The target is ArsD, a bacterial arsenic metallochaperone: MKTIEIFDPSLCCSTGVCGPSVDTDLMRIASSLDKLKKQGAIILRHNLNTEPQAYIDHPLVNEQLTKFGVDILPITVVDGEIVLTKKYPTDAQLENWTGLTI

The starting binder is a nanobody: EVQLVESGGGLVQPGGSLRLSCTASGMISDWYAMGWYRQAPGNQRELAATINYDGITAYADSVKGRFTISRDKNTVYLQMNSLKPEDTAVYYCHLVYLAKGVPLTDYWGQGTQVTVSS

The predicted pose of the binder on its target:
């Protein structure tokens, strides 16, 4: 079972429903990750606004921010390796990494 | 080098208000976010409030509706209303620095004591 970390950009809330419009991709990723967690997947999620230390202390993530700025976010790290930038993973990618079904 | 100067702490009765301020010096326009963390005796330092350069704010659940963070240039303010004894802590100003070609890093203030007691 692989460990998945998602490094979000600054969000006012993790579900994407804090503004006048709903971010459906944020809702989808939150739902998909919850389903995988309930099946025992190890998933961590970070918010740059509330958890900057996670980004500062991660050599690969910090390097991406240094080179490309915040527009590189979100970043997905699987077992310590960056596998995706600028997009949230699809359900198919999550299933491939975890070996689980959403 | 960035220096953070905090002010506005003190002793207040429950239900009272305080306003903290923090000014970043040695920095021009390259900060990403500023805010406050707080640490009560025997506890880990925890986020109270933060605001980034785009004005996106975040608050700990325990302070939502009572604390308001705002920004004016290189100074951030934390308006603390309806204070409770549980808000007693040292409040540390925090700044996240992001500039092209420079590793992401942060800076901390010295801390200012807030005590809510009757």
């Amino acid at each position: 079972m692989k460990t998945i970390e998602i490094f979000d950009p600054s969000l006012c809330c993790s579900t994407g429903v804090c503004g006048p419009s709903v971010d459906t991709d944020l809702m989808r990723i939150a739902s998909s990750l919850d389903k995988l967690k309930k099946q025992g997947a190890i998933i961590l999620r970070h918010n740059l606004n509330t958890e900057p230390q996670a980004y500062i202390d991660h050599p690969l993530v910090n390097e991406q921010l240094t080179k490309f700025g915040v527009d590189i976010l979100p970043i997905t790290v699987v077992d310590g390796e960056i596998v995706l930038t600028k997009k949230y993973p699809t359900d198919a990618q999550l299933e491939n990494w975890t070996g689980l079904t959403i | 080098e960035v220096q953070l100067v905090e002010s506005g702490g003190g002793l207040v009765q429950p239900g009272g208000s305080l306003r903290l301020s923090c000014t970043a010096s040695g920095m021009i326009s390259d900060w990403y976010a500023m805010g406050w963390y707080r640490q009560a005796p025997g506890n880990q330092r925890e986020l109270a409030a933060t605001i980034n350069y785009d004005g996106i704010t975040a608050y700990a659940d325990s302070v939502k509706g009572r604390f308001t963070i705002s920004r004016d240039k290189n100074t951030v303010y934390l308006q603390m209303n309806s204070l409770k004894p549980e808000d007693t802590a040292v409040y540390y100003c925090h700044l996240v620095y992001l500039a092209k070609g420079v590793p992401l890093t942060d800076y901390w203030g010295q801390g200012t004591q807030v005590t809510v007691s009757s």

Residues are numbered sequentially along each chain, not by an antibody scheme. All structures and binding effects here are computed rather than measured, and may be mistaken.

The site has a loop side, including target Ser10, Leu48 and Asn49, and a helical side, including target Tyr55, Ile56, Asn62 and Thr66. The binder's CDR1 and CDR2 mainly meet the loops, while CDR3 lies against the helices. Each variant is compared with the parent sequence, the best design so far.

## Variant 1

T50S, I56V and L104I together are predicted to weaken binding. Binder Ser50 gains hydrogen bonds to target Asn49, and binder Val56 keeps a backbone bond to it. In CDR3, Ile104 gains packing against target Asn62 and Leu65 but loses Tyr55. Isoleucine branches nearer the backbone than leucine and may fit less well, though the contacts do not clearly explain the result.

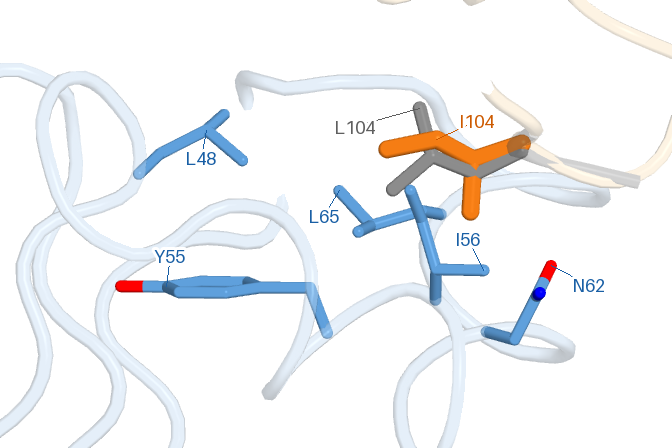
L104I, with the old side chain gray, the new one orange and target residues, including Tyr55, Asn62 and Leu65, blue. In every panel, a dashed line is a polar contact in that particular model; some don't hold up in repeat predictions, and the text doesn't count them.

## Variant 2

Pairing Y32L with P103L is predicted to weaken binding. In the parent, CDR1 Tyr32 hydrogen-bonds to target Ser10 and rests against Leu48 and Val70, while binder Pro103 only grazes the helices. Leucine cannot make that side-chain bond, but the variant has no reliable pose to reveal the cause.

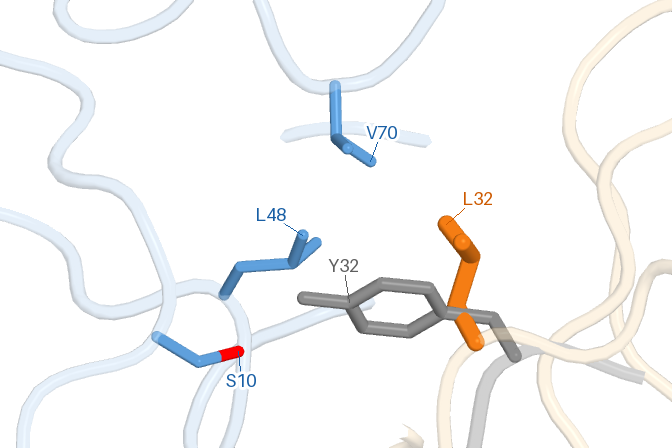
Y32L beside target Ser10, Leu48 and Val70.

## Variant 3

Y32F, G101A and V102P are predicted to weaken binding greatly. Phenylalanine lacks the hydroxyl that reaches target Ser10. Alanine and proline restrict the CDR3 backbone near its hydrogen bond to target Thr66. Either effect could matter, but the new complex is too uncertain to tell.

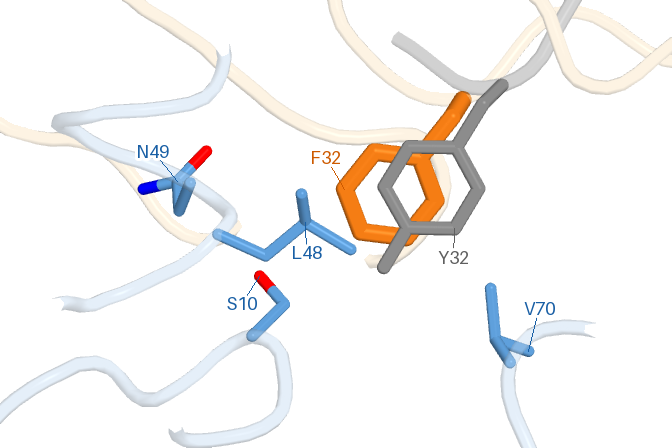
Y32F near target Ser10, Leu48 and Val70.

## Variant 4

The combination of I28S and D106S is predicted to weaken binding sharply. Binder Ile28 has no lasting target contact, whereas Asp106 lies against target Ile56. The shorter serine may lose that support, although no dependable pose emerges and an effect on CDR1 shape remains possible.

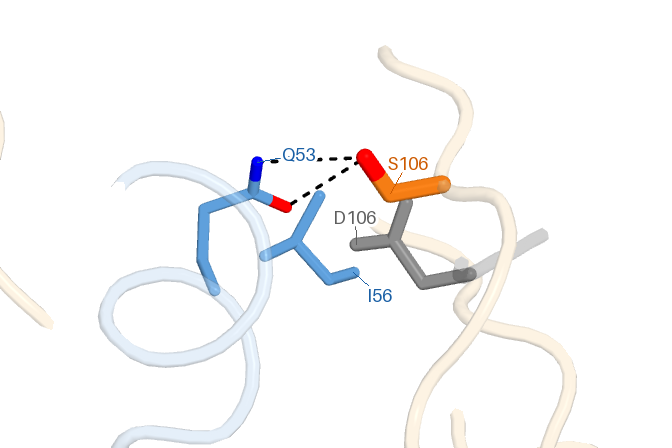
D106S with target Gln53 and Ile56.

## Variant 5

G101L, L104V and D106T, all in CDR3, are predicted to weaken binding. In the parent these positions hold the target helices at Tyr55, Ile56, Asn62 and Thr66. The variant's placement is uncertain, but losing glycine's flexibility and leucine's reach could loosen this fit.

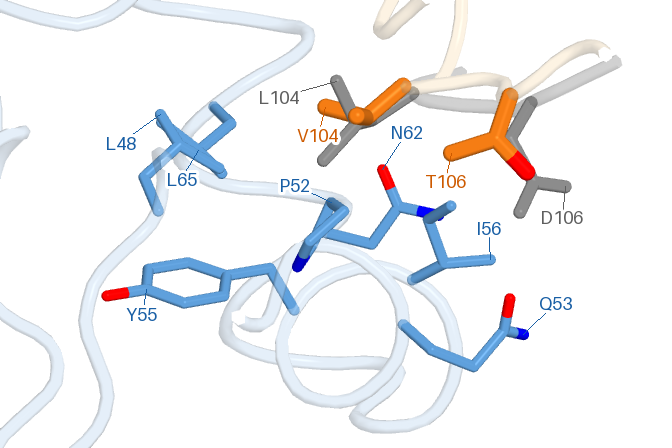
L104V and D106T facing target Tyr55, Ile56 and Asn62.

## Variant 6

Together, T50L, I56Y and D106N are predicted to weaken binding. Binder position 50 shifts its packing from target Asn49 to target Thr50. Binder Tyr56 touches target Cys12 and Asn49 but loses the backbone bond to Asn49. New hydrogen bonds, from binder Asn106 to target Gln53 and binder Asn52 to target Asn49, apparently do not compensate.

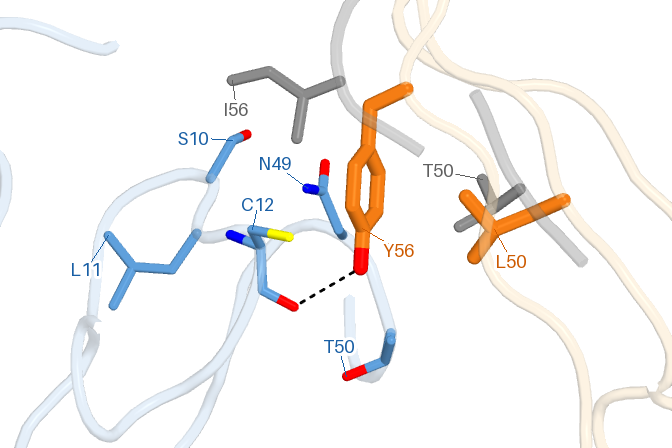
I56Y and T50L beside target Cys12, Asn49 and Thr50.

## Variant 7

T50L, Y53L and T105G are predicted to weaken binding severely. Of the binder residues replaced, only Thr50 makes substantial contact, with target Asn49. No trustworthy pose results. Both variants containing T50L fare poorly, hinting that leucine is too bulky here, but neither isolates it.

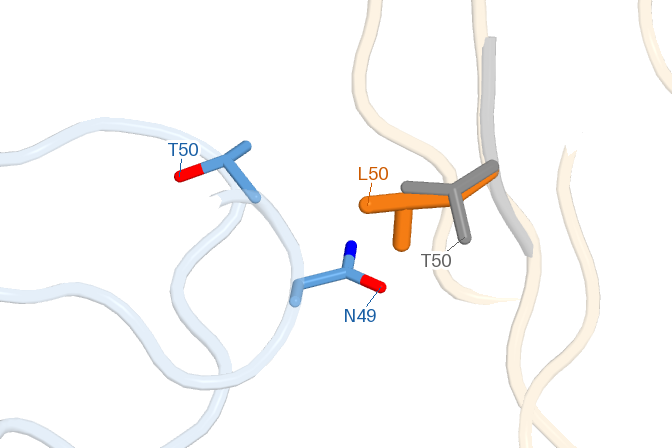
T50L near target Asn49 and Thr50, with the variant laid onto the parent's pose.

## Variant 8

W31I with K100R is predicted to strengthen binding. In CDR3, Lys100 only brushes target Thr66, whereas Arg100 lies against target Phe68 and hydrogen-bonds to its backbone. Arginine's flat guanidinium group suits both roles. Binder position 31 has no steady contact before or after, though it could contribute indirectly. Both mutations are carried into the new parent sequence.

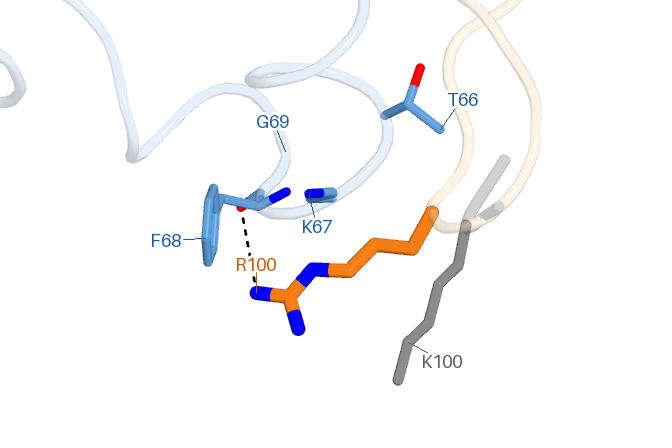
K100R alongside target Thr66 and Phe68.

## Variant 9

A33V, T57I and A58G are predicted to leave binding about unchanged. Binder Val33 now packs against target Asn49, while CDR2 positions 57 and 58 lose their faint contacts. Elsewhere, gains at target Val70 and Thr66 accompany losses at Ser10, Leu48 and Gln53. These changes may cancel, and the parent sequence stays.

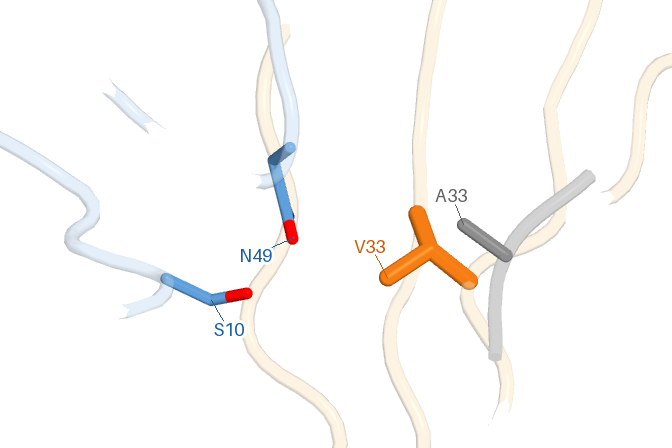
A33V next to target Ser10 and Asn49.

## Variant 10

Introducing N52Q and G101Q is predicted to weaken binding. Binder Gln52 hydrogen-bonds to target Ser10 and presses against Asn49, but binder Ile56 loses its backbone bond to Asn49, perhaps because the longer side chain displaces CDR2. Binder Gln101 retains the backbone bond to target Thr66, so that bond does not require glycine.

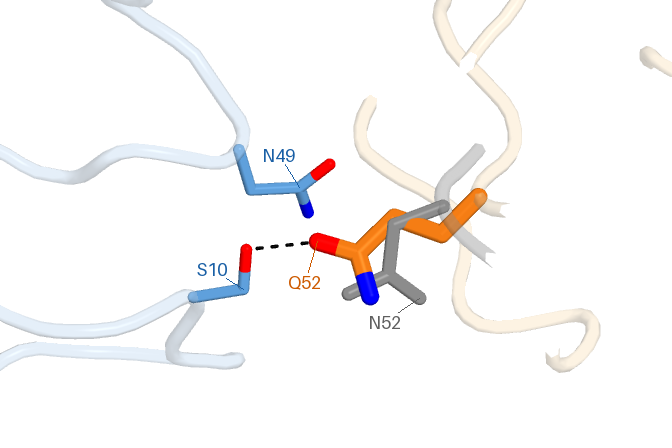
N52Q with target Ser10 and Asn49.

## Variant 11

A33V, Y97L and A99G together are predicted to strengthen binding. Binder Val33 again meets target Asn49, while Leu97 has no steady contact and Gly99 only skims the surface. Nearby, binder Leu98 gains packing against target Leu48, and binder Leu104 against target Asn62 and Leu65. In exchange, binder Tyr32 releases target Ser10 and Leu48, and binder Arg100 loses its hydrogen bond.

Since A33V also appears in a neutral variant, the CDR3 mutations may help by letting that loop settle, but none is tested alone. All three enter the parent sequence.

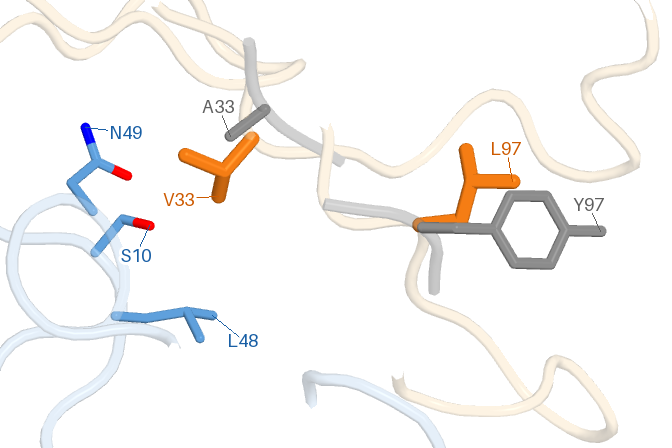
A33V and Y97L with target Ser10, Leu48 and Asn49.

## Variant 12

The set T57S, R100T and V102S is predicted to weaken binding. Binder Ser57 changes little, Thr100 still touches target Phe68, and binder Ser102 adds a backbone hydrogen bond to target Thr66. However, binder Leu104 loses its packing against target Asn62 and Leu65, which may outweigh the polar gain.

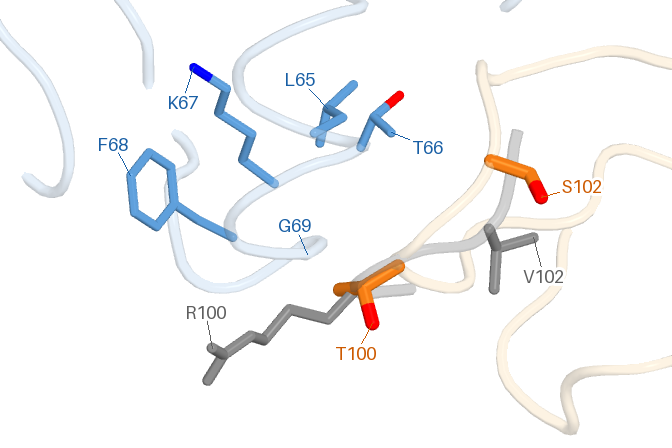
R100T and V102S near target Leu65, Thr66 and Phe68.

## Variant 13

T57I, L98F and D106G are predicted to weaken binding greatly. The binder adopts a different pose, with Ile57 still marginal. Its Phe98 keeps target Leu48 but trades Val70 for Pro52, and its Gly106 scarcely reaches target Ile56. Added bulk at one CDR3 position and lost support at another may drive the shift.

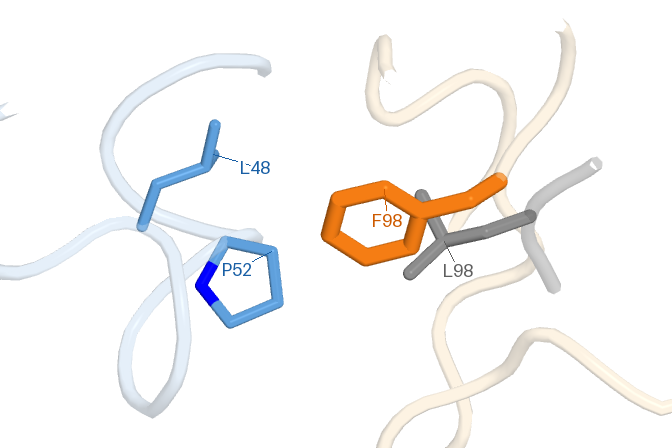
L98F with target Leu48 and Pro52, the old binder laid onto the new pose.

## Variant 14

Combining I51F, N52F and L98E is predicted to weaken binding severely. In the parent, binder Asn52 hydrogen-bonds to target Ser10, which a phenylalanine side chain cannot do. Binder Glu98 would put a charge against the nonpolar target residues Leu48 and Val70. Both explanations are tentative because the variant cannot be placed reliably.

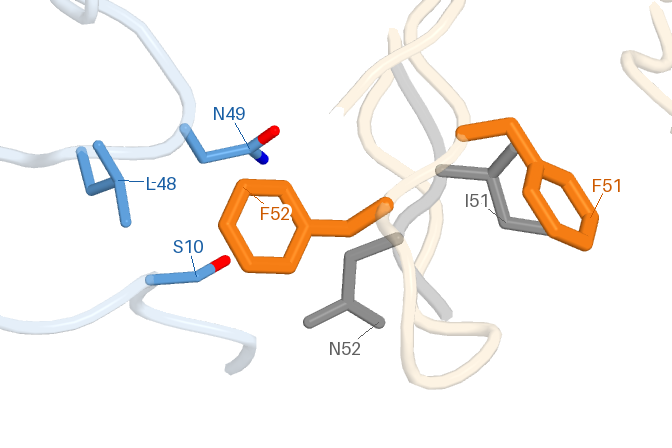
N52F and I51F near target Ser10, Leu48 and Asn49.

## Variant 15

Y53S and L98Y are predicted to weaken binding sharply. Binder Ser53 gives up only a light touch on target Val70, and binder Tyr98 still meets target Leu48 and Val70. The contacts do not explain so large a loss, though the ring may fit less well than leucine, as in variant 13.

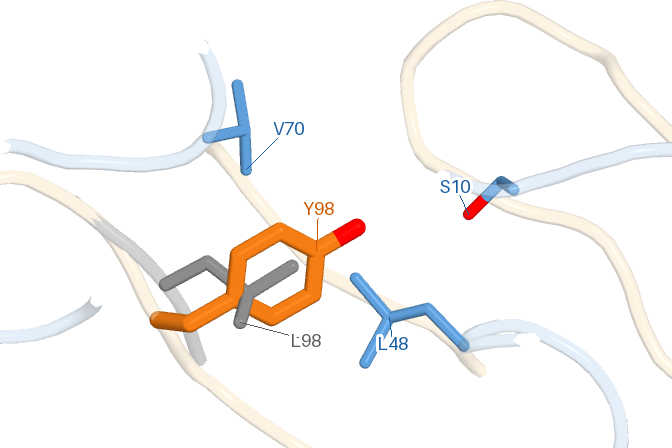
L98Y beside target Ser10, Leu48 and Val70.

## Variant 16

N52M, Y53L and V96Y are predicted to weaken binding greatly. Methionine lacks the amide with which binder Asn52 bonds to target Ser10, and tyrosine may crowd target Pro52 where binder Val96 fits. Without a credible pose, these remain inferences.

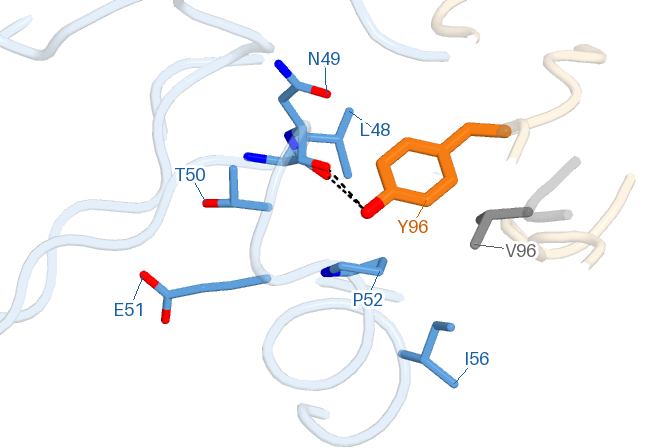
V96Y among target Leu48, Pro52 and Ile56.

## What the target favors

The best design is variant 11, which carries W31I, A33V, Y97L, A99G and K100R: EVQLVESGGGLVQPGGSLRLSCTASGMISDIYVMGWYRQAPGNQRELAATINYDGITAYADSVKGRFTISRDKNTVYLQMNSLKPEDTAVYYCHLVLLGRGVPLTDYWGQGTQVTVSS

It is predicted to bind far better than the starting nanobody, with moderate confidence in the modelled interface.

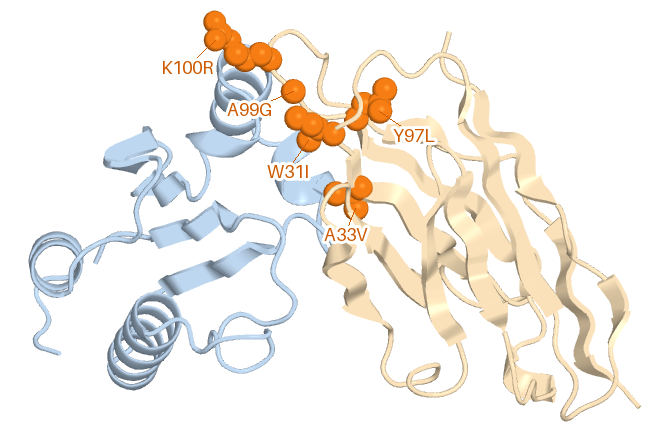
The final complex, with the target pale blue, the binder pale orange and side chains that differ from the start as orange spheres.

The predictions favor aliphatic CDR3 side chains: Val96 against target Pro52, Leu98 against target Leu48 and Val70, and Leu104 against target Tyr55, Ile56, Asn62 and Leu65. Binder Gly101 and Leu104 add backbone bonds to target Thr66 and Asn62, respectively. Around them, the binder's long Arg100 covers target Phe68, and its Asp106 supports target Ile56.

Elsewhere, they favor modest side chains: binder Ile31 on target Val70, Val33 on target Asn49, framework Leu47 on target Thr50, and polar Asn52 bonding to target Ser10. Binder Ile56 lies along target Ser10 to Cys12 and keeps its backbone bond to target Asn49.

The predictions disfavor aromatic or charged residues at binder position 98, larger residues at 52, and replacing Leu104 or Asp106, although every such mutation comes with others. Extra hydrogen bonds do not reliably improve predicted binding when existing packing or backbone bonds are lost.